# Mutations at the interface of a nanobody and a helix-turn-helix regulator

The starting design is a 126-residue nanobody (VHH) directed at a helix-turn-helix transcriptional regulator from Fusobacteriaceae, possibly a single domain of that protein. All structures and binding outcomes described here are computed, not measured.

Target sequence: MNLYNAMKKELTNKNLTQSDLSRLLEQDRQTVNKHLKKWEKGGIPTITLLKKWCIAIGCDYKNFLKYL

Starting nanobody: QVQLVESGGGSVQAGGSLRLSCAASGNISSFYVFGWFRQAPGKEREGVAALLTGIRKTYYADSVKGRFTVSLDNAKNTVYLQMNSLKPEDTALYYCAAPKGFYGSSYLSSGAYNYWGQGTQVTVSA

Backbone model:
């Protein structure tokens, strides 16, 4: 399981859409989708970016460290 | 540390309304999500409503949709549960809750919450 699949699972469990993420992160949907596409292809975020996403949805970022 | 104190419970006849309040000792908006739960005698605690504080997105159990509304007043550091069209089956001890850390579940799952109030009783008579 890569970061994309792990994050997608959390969003599904929480019924959060990309539009919800855009609002929570205060970023446009193109930027949110760009990050997701990068991670889908095996790219990884900075720790700062991962923390920002996790705070936005209420997750502990430490649960995602194994995918970096 | 965070303390949560519920109030506003009471007895009403079916069809009536109550507004529950949950006051927090800390900054309530610092929690990513805030939940309302209830437990009737002999039943498991069940999720009723949740509020995602950053964007004010709300979640409701199917049994209360259209009747209950969760909201947040940052100035008063208080979360509310407005309960309309109450039914006898809504009779329960109602809790507010906040997570300590959250992973792998929906916002209506009681197992995802670590901070709990003492509860406030709601009794709805026929």
């Amino acid at each position: 399981m890569n970061l994309y699949n792990a994050m997608k699972k959390e969003l599904t469990n929480k019924n959060l859409t990309q539009s919800d993420l855009s609002r929570l992160l205060e970023q446009d949907r193109q930027t949110v989708n760009k990050h997701l596409k990068k991670w889908e292809k095996g790219g990884i975020p900075t720790i700062t970016l991962l923390k920002k996403w996790c705070i936005a949805i209420g997750c502990d970022y430490k649960n995602f460290l194994k995918y970096l | 540390q965070v303390q949560l104190v519920e109030s506003g419970g009471g007895s009403v006849q079916a069809g009536g309304s109550l507004r529950l309040s949950c006051a927090a000792s800390g900054n309530i908006s610092s929690f990513y999500v805030f939940g309302w739960f209830r437990q009737a005698p002999g039943k498991e605690r069940e999720g009723v409503a949740a509020l995602l504080t950053g964007i004010r997105k709300t979640y409701y159990a199917d049994s209360v949709k259209g009747r209950f509304t969760v909201s947040l007043d940052n100035a008063k550091n208080t979360v509310y549960l407005q309960m309309n069209s109450l039914k006898p089956e809504d009779t329960a001890l109602y809790y507010c809750a906040a997570p300590k850390g959250f992973y792998g579940s929906s916002y209506l799952s009681s197992g995802a919450y670590n901070y709990w109030g003492q509860g406030t009783q709601v009794t709805v008579s026929a």

Residues are numbered sequentially along each chain, not by an antibody scheme.

All three of the nanobody's binding loops (CDRs) meet the target. In CDR1, Tyr32 rests on target Gly58. In CDR2, Ile55 lies against the target helix bearing Asp20, Arg23 and Leu24, while Lys57 forms a salt bridge with target Asp20 and a hydrogen bond to the backbone of target Asn15. Tyr59 of CDR2 joins Phe102, Ser105 and Tyr107 of CDR3 around target Lys14, and the binder's Tyr103 and Gly104 reach target Glu10.

Each round mutates the template, meaning the best design so far, which is replaced only when a variant improves on it.

## 1. I55Y

Binder Ile55 packs against target Asp20, Arg23 and Leu24, with a backbone hydrogen bond to Arg23. Grafting I55Y onto the template greatly loosens its predicted grip. No reliable pose emerges, perhaps because this helical surface fits the shape of isoleucine and cannot accommodate a large, flat ring.

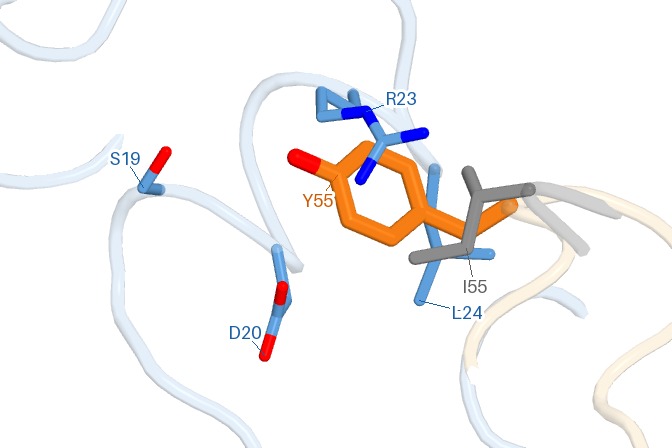
I55Y laid onto the template's pose near target Asp20, Arg23 and Leu24, with the old side chain gray, the new one orange and target residues blue. The close-ups each come from a single predicted structure, whose polar contacts are dashed; the discussion ignores those that don't recur across predictions.

## 2. L52T

Binder Leu52, in CDR2, only grazes target Leu16. Set against the template, L52T falls far short in predicted binding, and its position on the target is uncertain. So faint a contact hardly explains the loss, though leucine may support the loop in a way that the smaller, polar threonine cannot.

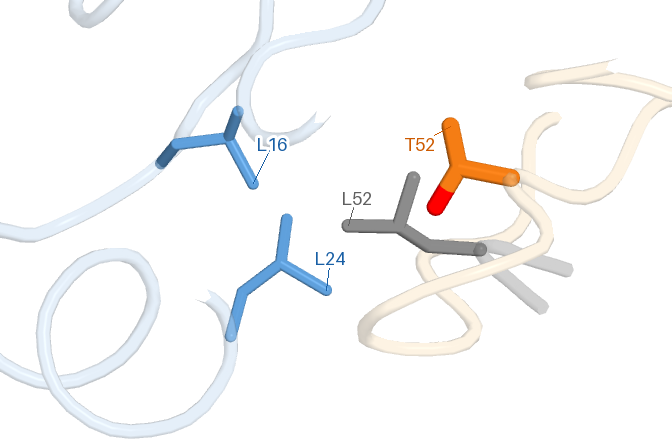
L52T with target Leu16 and Leu24.

## 3. F102W/G104I

In CDR3, Phe102 leans on target Lys14, and the backbone of Gly104 hydrogen-bonds to target Glu10. In the model, F102W/G104I appears to compromise binding, and the variant cannot be placed with confidence. Both mutations add bulk and could crowd the loop, but their effects cannot be separated.

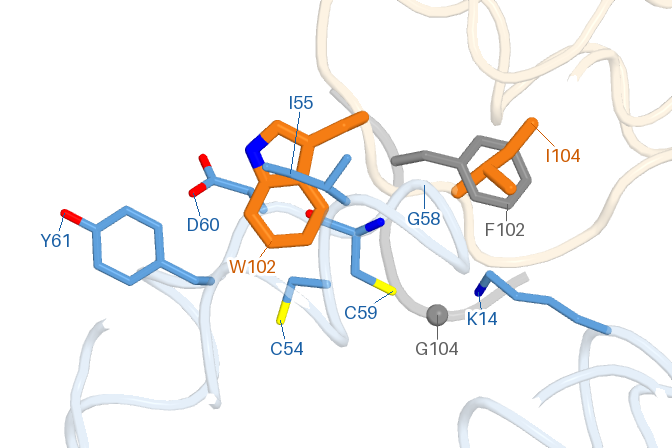
F102W/G104I laid onto the template's pose, with target Lys14, Gly58, Cys59 and Asp60.

## 4. S105Q

Binder Ser105 hydrogen-bonds to target Lys14 through its backbone. According to the prediction, the S105Q variant binds about as well as the template, which is retained. Gln105 keeps the bond, and binder Tyr103 gains a contact with target Cys59. A bond made by the main chain plausibly depends little on which side chain is attached.

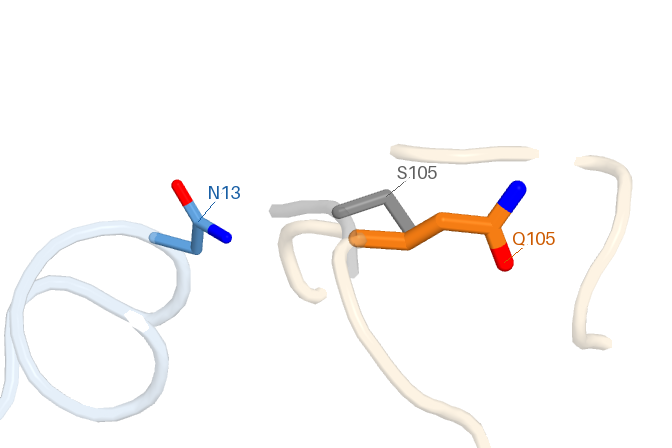
S105Q beside target Asn13.

## 5. Y32D/Y59E

Binder Tyr32 rests on target Gly58, while binder Tyr59 packs on target Lys14 and hydrogen-bonds to its backbone. Our calculations indicate that Y32D/Y59E strongly disfavors complex formation, leaving no dependable pose. Acids probably make poor substitutes for rings that cover this surface, even with a lysine nearby, although either mutation could be responsible.

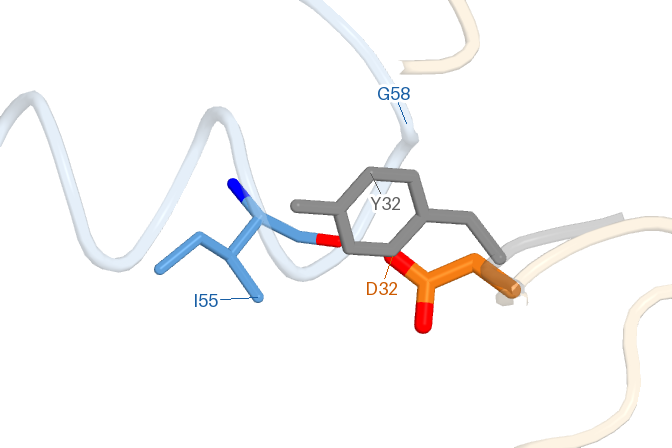
Y32D, one mutation of the pair, laid onto the template's pose near target Ile55 and Gly58.

## 6. G54R

Binder Gly54, in CDR2, has no lasting contact with the target. Adding G54R to the template tightens its predicted grip, and this variant becomes the new template.

Arg54 packs on target Leu24, hydrogen-bonds to its backbone and forms a salt bridge with target Glu26. Elsewhere, binder Phe102 leaves target Lys14. The gain probably comes from a long side chain reaching unused surface, its aliphatic stem suiting the leucine and its polar tip suiting the exposed backbone and the acid.

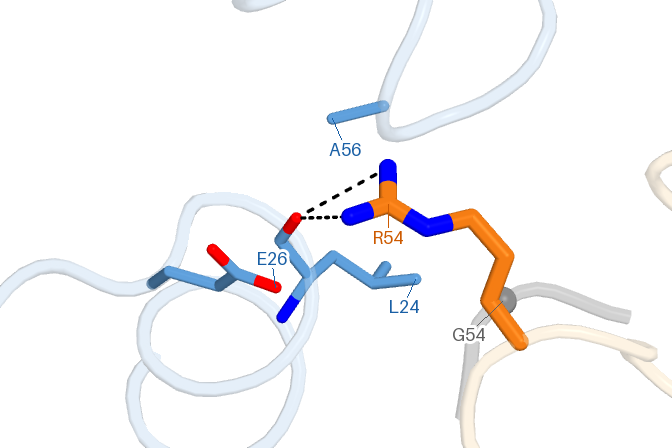
G54R with target Leu24, Glu26 and Ala56.

## 7. Y32E/I55N

In the new template, Tyr32 both packs on target Gly58 and hydrogen-bonds to its backbone, while binder Ile55 still lies on target Asp20, Arg23 and Leu24. The Y32E/I55N pair is predicted to underperform the template by a wide margin, with no clear docking arrangement. Two packing residues give way to smaller polar ones, which likely costs buried surface at either or both sites.

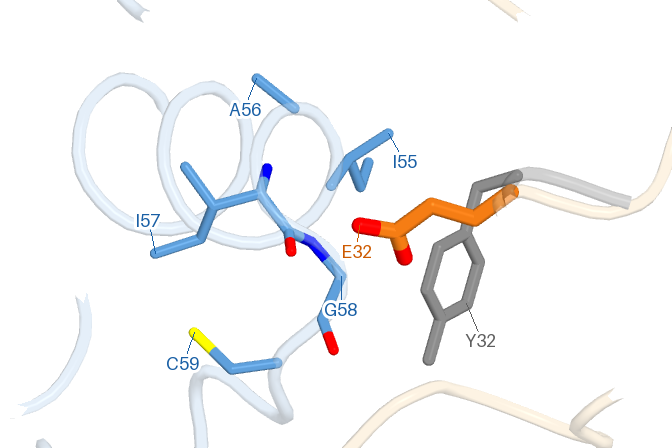
Y32E, one mutation of the pair, laid onto the template's pose along target Ile55 to Cys59.

## 8. I55V/F102A

Binder Ile55 sits on the target's Asp20–Leu24 stretch, and binder Phe102 now covers target Ile55, Gly58, Cys59 and Asp60. As modelled, I55V/F102A appears to compromise binding severely, and no pose is trustworthy. Both positions stay nonpolar, so lost volume is a likely cause. The pairing leaves open whether Val55 alone would be tolerated.

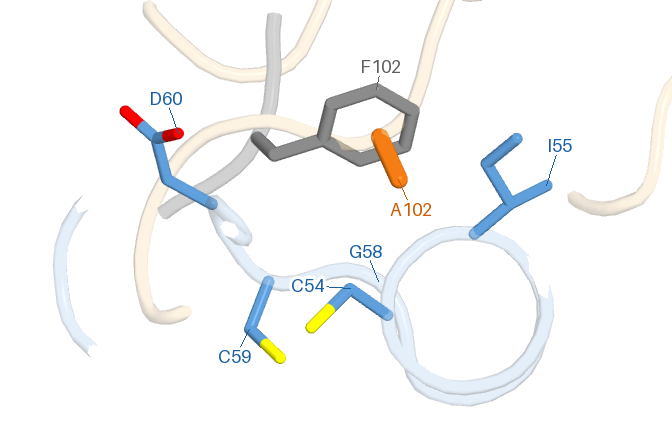
F102A, one mutation of the pair, with target Ile55, Gly58, Cys59 and Asp60.

## 9. G104P

Binder Gly104 now makes only glancing contact with target Glu10 and Lys14. The G104P variant is predicted to bind worse than the template. Yet the Pro104 backbone hydrogen-bonds to target Lys14, and binder Tyr32 gains a bond to the backbone of target Ile57. These contacts do not explain the decline, which may reflect a need for glycine's small size or flexibility in CDR3.

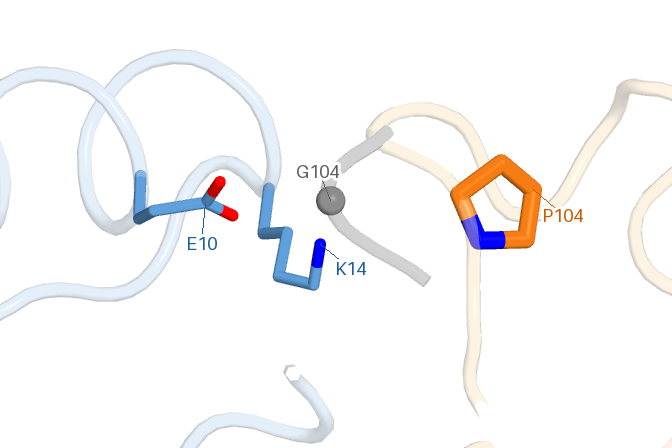
G104P with target Glu10 and Lys14.

## 10. R54D

Binder Arg54 engages target Leu24 and pairs with target Glu26. The calculations suggest that R54D heavily disfavors the complex, whose geometry becomes uncertain. Aspartate is probably too short to reproduce the Leu24 contacts, and it would bring a negative charge toward Glu26.

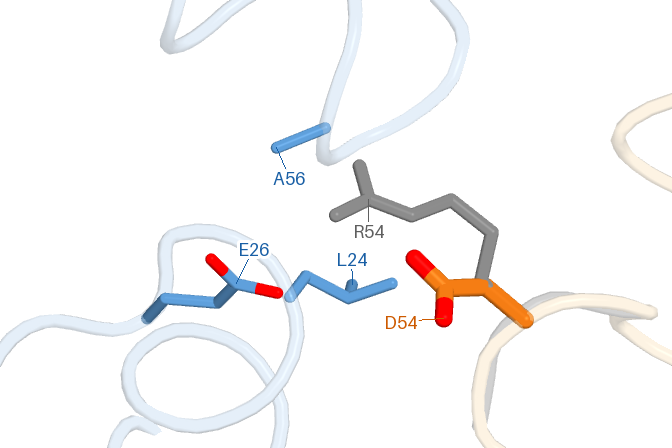
R54D with target Leu24, Glu26 and Ala56.

## 11. Y107R

Binder Tyr107 packs on target Lys14 and hydrogen-bonds to the backbone of target Ile57. Introducing Y107R sharply weakens the template's predicted hold.

Arg107 still packs on Lys14, but it places two positive charges close together and drops the Ile57 bond. Binder Tyr32 gains bonds to the backbone of target Ala56 and Ile57, while binder Phe102 loses target Gly58. A neutral ring seems the better partner for the lysine, since it can cover the hydrocarbon stem without repelling the tip.

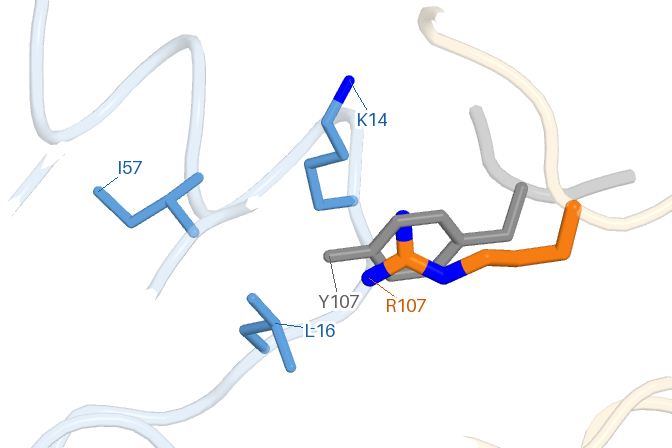
Y107R with target Lys14, Leu16 and Ile57.

## 12. Y32R/S106I

Binder Tyr32 packs and hydrogen-bonds at target Gly58, whereas binder Ser106 just brushes target Asn13. In predicted binding, Y32R/S106I trails the template badly and finds no convincing pose. Replacing Tyr32 has now accompanied large losses with either charge, which suggests a preference for its ring. Each case includes a second mutation, however, so that inference is tentative.

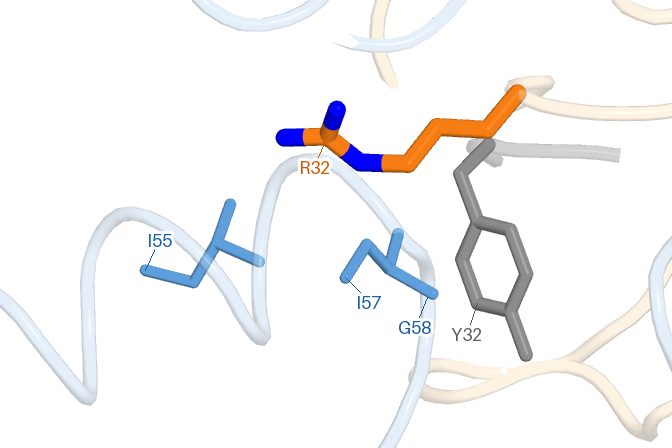
Y32R, one mutation of the pair, laid onto the template's pose near target Ile55, Ile57 and Gly58.

## 13. R54V

Binder Arg54 spans target Leu24 and Glu26. Computationally, R54V appears to be very damaging to binding, and the nanobody's placement is unresolved. Valine adds no negative charge, so repulsion cannot account for every loss at this position. Its short, branched side chain offers no hydrogen bond and may also constrain a loop that tolerated glycine.

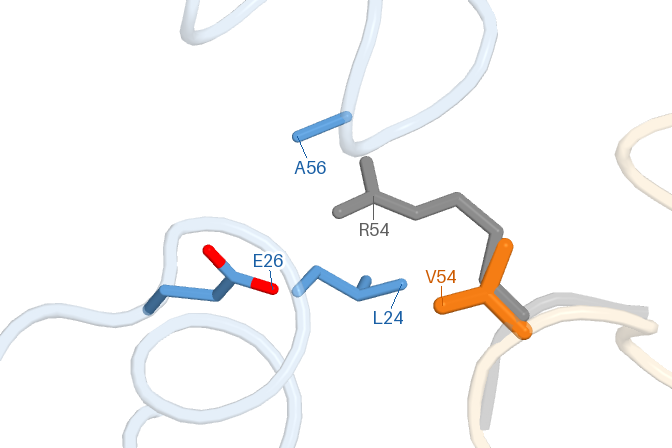
R54V with target Leu24, Glu26 and Ala56.

## 14. I55Y

The mutation from round 1 recurs, now beside binder Arg54, with binder Ile55 still contacting target Asp20, Arg23 and Leu24. According to the prediction, the I55Y variant binds far worse than the template and again lacks a credible pose. The neighboring arginine's extra contacts apparently cannot offset a poor fit against this helix.

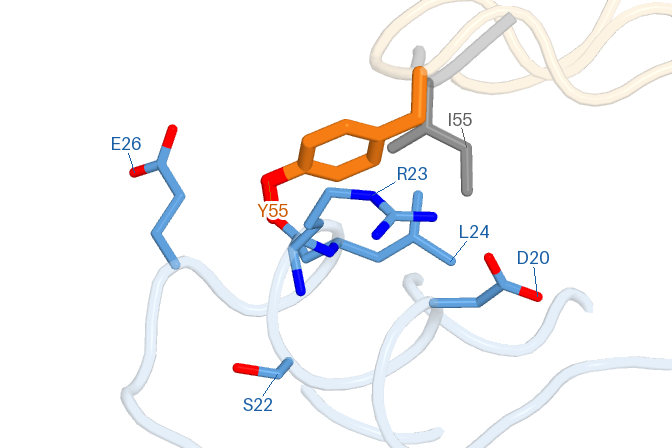
I55Y with target Asp20, Arg23, Leu24 and Glu26.

## 15. G104N/Y107D

Binder Gly104 lightly touches target Glu10 and Lys14, and binder Tyr107 links target Lys14 to the backbone of target Ile57. Our calculations indicate that G104N/Y107D disfavors complex formation.

Asn104 bonds through its backbone to target Lys14, hydrogen-bonds to the backbone of target Ala56 and packs on target Ile57 and Gly58. Binder Ser106 also gains contact with Lys14, but Asp107 has no stable partner despite its complementary charge. Losing the tyrosine, the glycine or both may outweigh the new contacts.

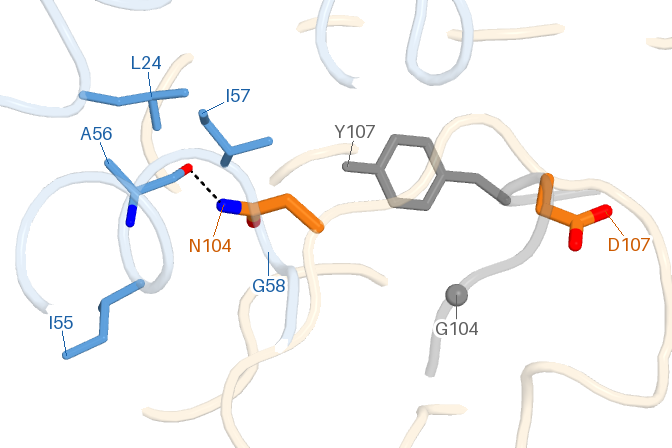
G104N/Y107D, with the template laid onto the new pose, near target Ala56, Ile57 and Gly58.

## 16. V33A/R54Q

Binder Val33, in CDR1, makes no persistent target contact, while binder Arg54 holds target Leu24 and Glu26. Grafting V33A/R54Q onto the template improves its predicted grip, and both mutations are carried forward.

Gln54 keeps the packing and the backbone hydrogen bond at Leu24 but has no salt bridge. Ala33 stays clear of the target, and binder Phe102 regains target Lys14. Neither mutation can be credited alone. Still, the salt bridge is dispensable in this combination, suggesting that arginine and glutamine both suit position 54 because they reach Leu24 with a hydrogen-bond donor.

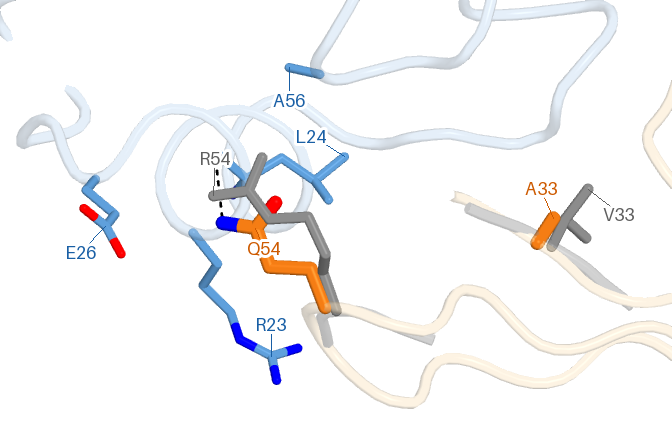
V33A/R54Q with target Arg23, Leu24, Glu26 and Ala56.

## 17. Y103D

Binder Tyr103 packs against target Glu10, Asn63 and Phe64. Y103D is predicted to underperform the template. Asp103 retains only a marginal contact with Asn63. A short acid probably cannot replace the ring's packing on Phe64, and it may be unwelcome near Glu10.

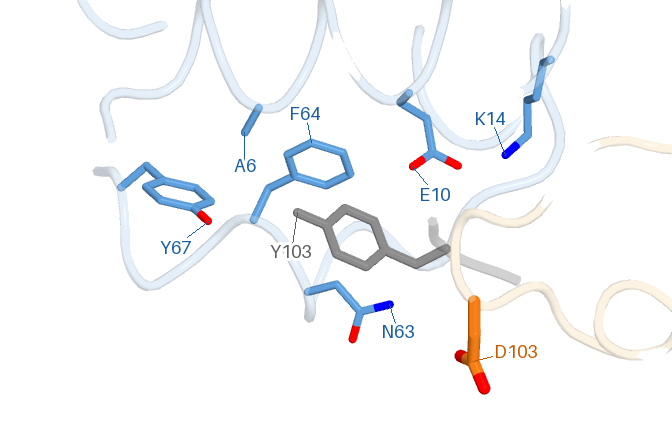
Y103D with target Glu10, Lys14, Asn63 and Phe64.

## 18. P99V

Binder Pro99, near the start of CDR3, has no steady contact with the target. In the model, P99V appears to boost binding, and the variant becomes the template.

Val99 does not engage the target either. However, binder Tyr32 gains hydrogen bonds to the backbone of target Ala56 and Ile57, and binder Phe102 forms a main-chain hydrogen bond with the main chain of target Cys59. The effect is probably indirect, with removal of proline's constraint letting the loops settle against the target. The same Tyr32 bonds accompanied a loss in round 11, so they do not guarantee a gain.

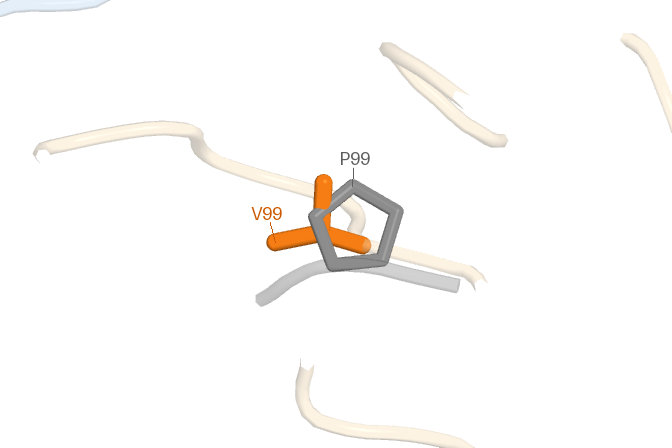
P99V, with the previous template laid onto the new pose and no target residue close enough to draw.

## 19. F102V

Binder Phe102 packs on target Lys14 and Gly58 and shares a main-chain hydrogen bond with target Cys59. The F102V variant is predicted to bind much worse than the template.

Val102 loses this packing, and its backbone bonds instead to target Lys14 and the main chain of target Gly58. Binder Tyr103 shifts from target Asp60 to Glu10, and binder Gly104 loses its bond to Lys14. New packing of binder Tyr32 on target Ile57 and binder Tyr59 on target Asn15 does not compensate. Together with the paired alanine and tryptophan variants, this suggests that the site favors a ring of phenylalanine's size.

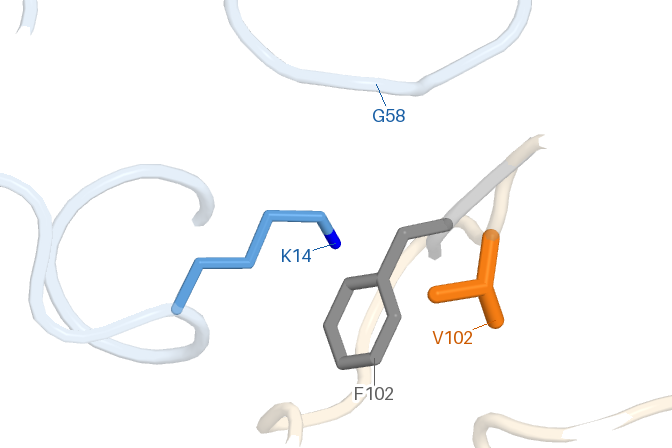
F102V, with the template laid onto the new pose, near target Lys14 and Gly58.

## The resulting design

The best design is that of round 18, which differs from the start by V33A/G54Q/P99V. It is predicted to bind far better than the starting nanobody, and its interface is modelled with confidence.

Final nanobody: QVQLVESGGGSVQAGGSLRLSCAASGNISSFYAFGWFRQAPGKEREGVAALLTQIRKTYYADSVKGRFTVSLDNAKNTVYLQMNSLKPEDTALYYCAAVKGFYGSSYLSSGAYNYWGQGTQVTVSA

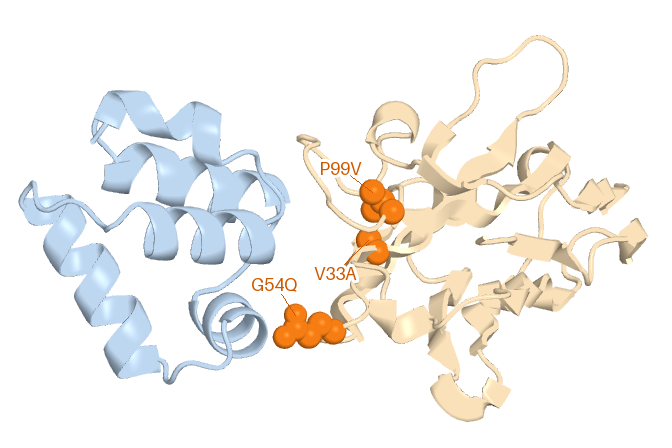
The whole final complex, with the target pale blue, the binder pale orange and the side chains that differ from the start as orange spheres.

## What the target favors

On the target's Asp20–Leu24 helix, the predictions favor isoleucine at binder position 55 and a long, hydrogen-bond-donating side chain at 54, either glutamine (tested only with Ala33) or arginine. Binder Lys57 supplies a salt bridge to target Asp20, though it is never varied here.

Around target Lys14 and the Ala56–Asp60 segment, they favor aromatic binder residues. Phe102 and Tyr107 pack on the lysine while bonding to the target's backbone, and Tyr103 covers target Cys59 and Asp60. Tyr32 and Tyr59 also bond to the target's backbone, but the evidence for them comes only from paired mutations. In support of these contacts, the models prefer Leu52, Gly104 and Val99 in the binder, and accept serine or glutamine at 105.

The predictions argue against tyrosine at 55, aspartate or valine at 54, a positive charge at 107 beside target Lys14, and trading the interface rings for small or charged side chains.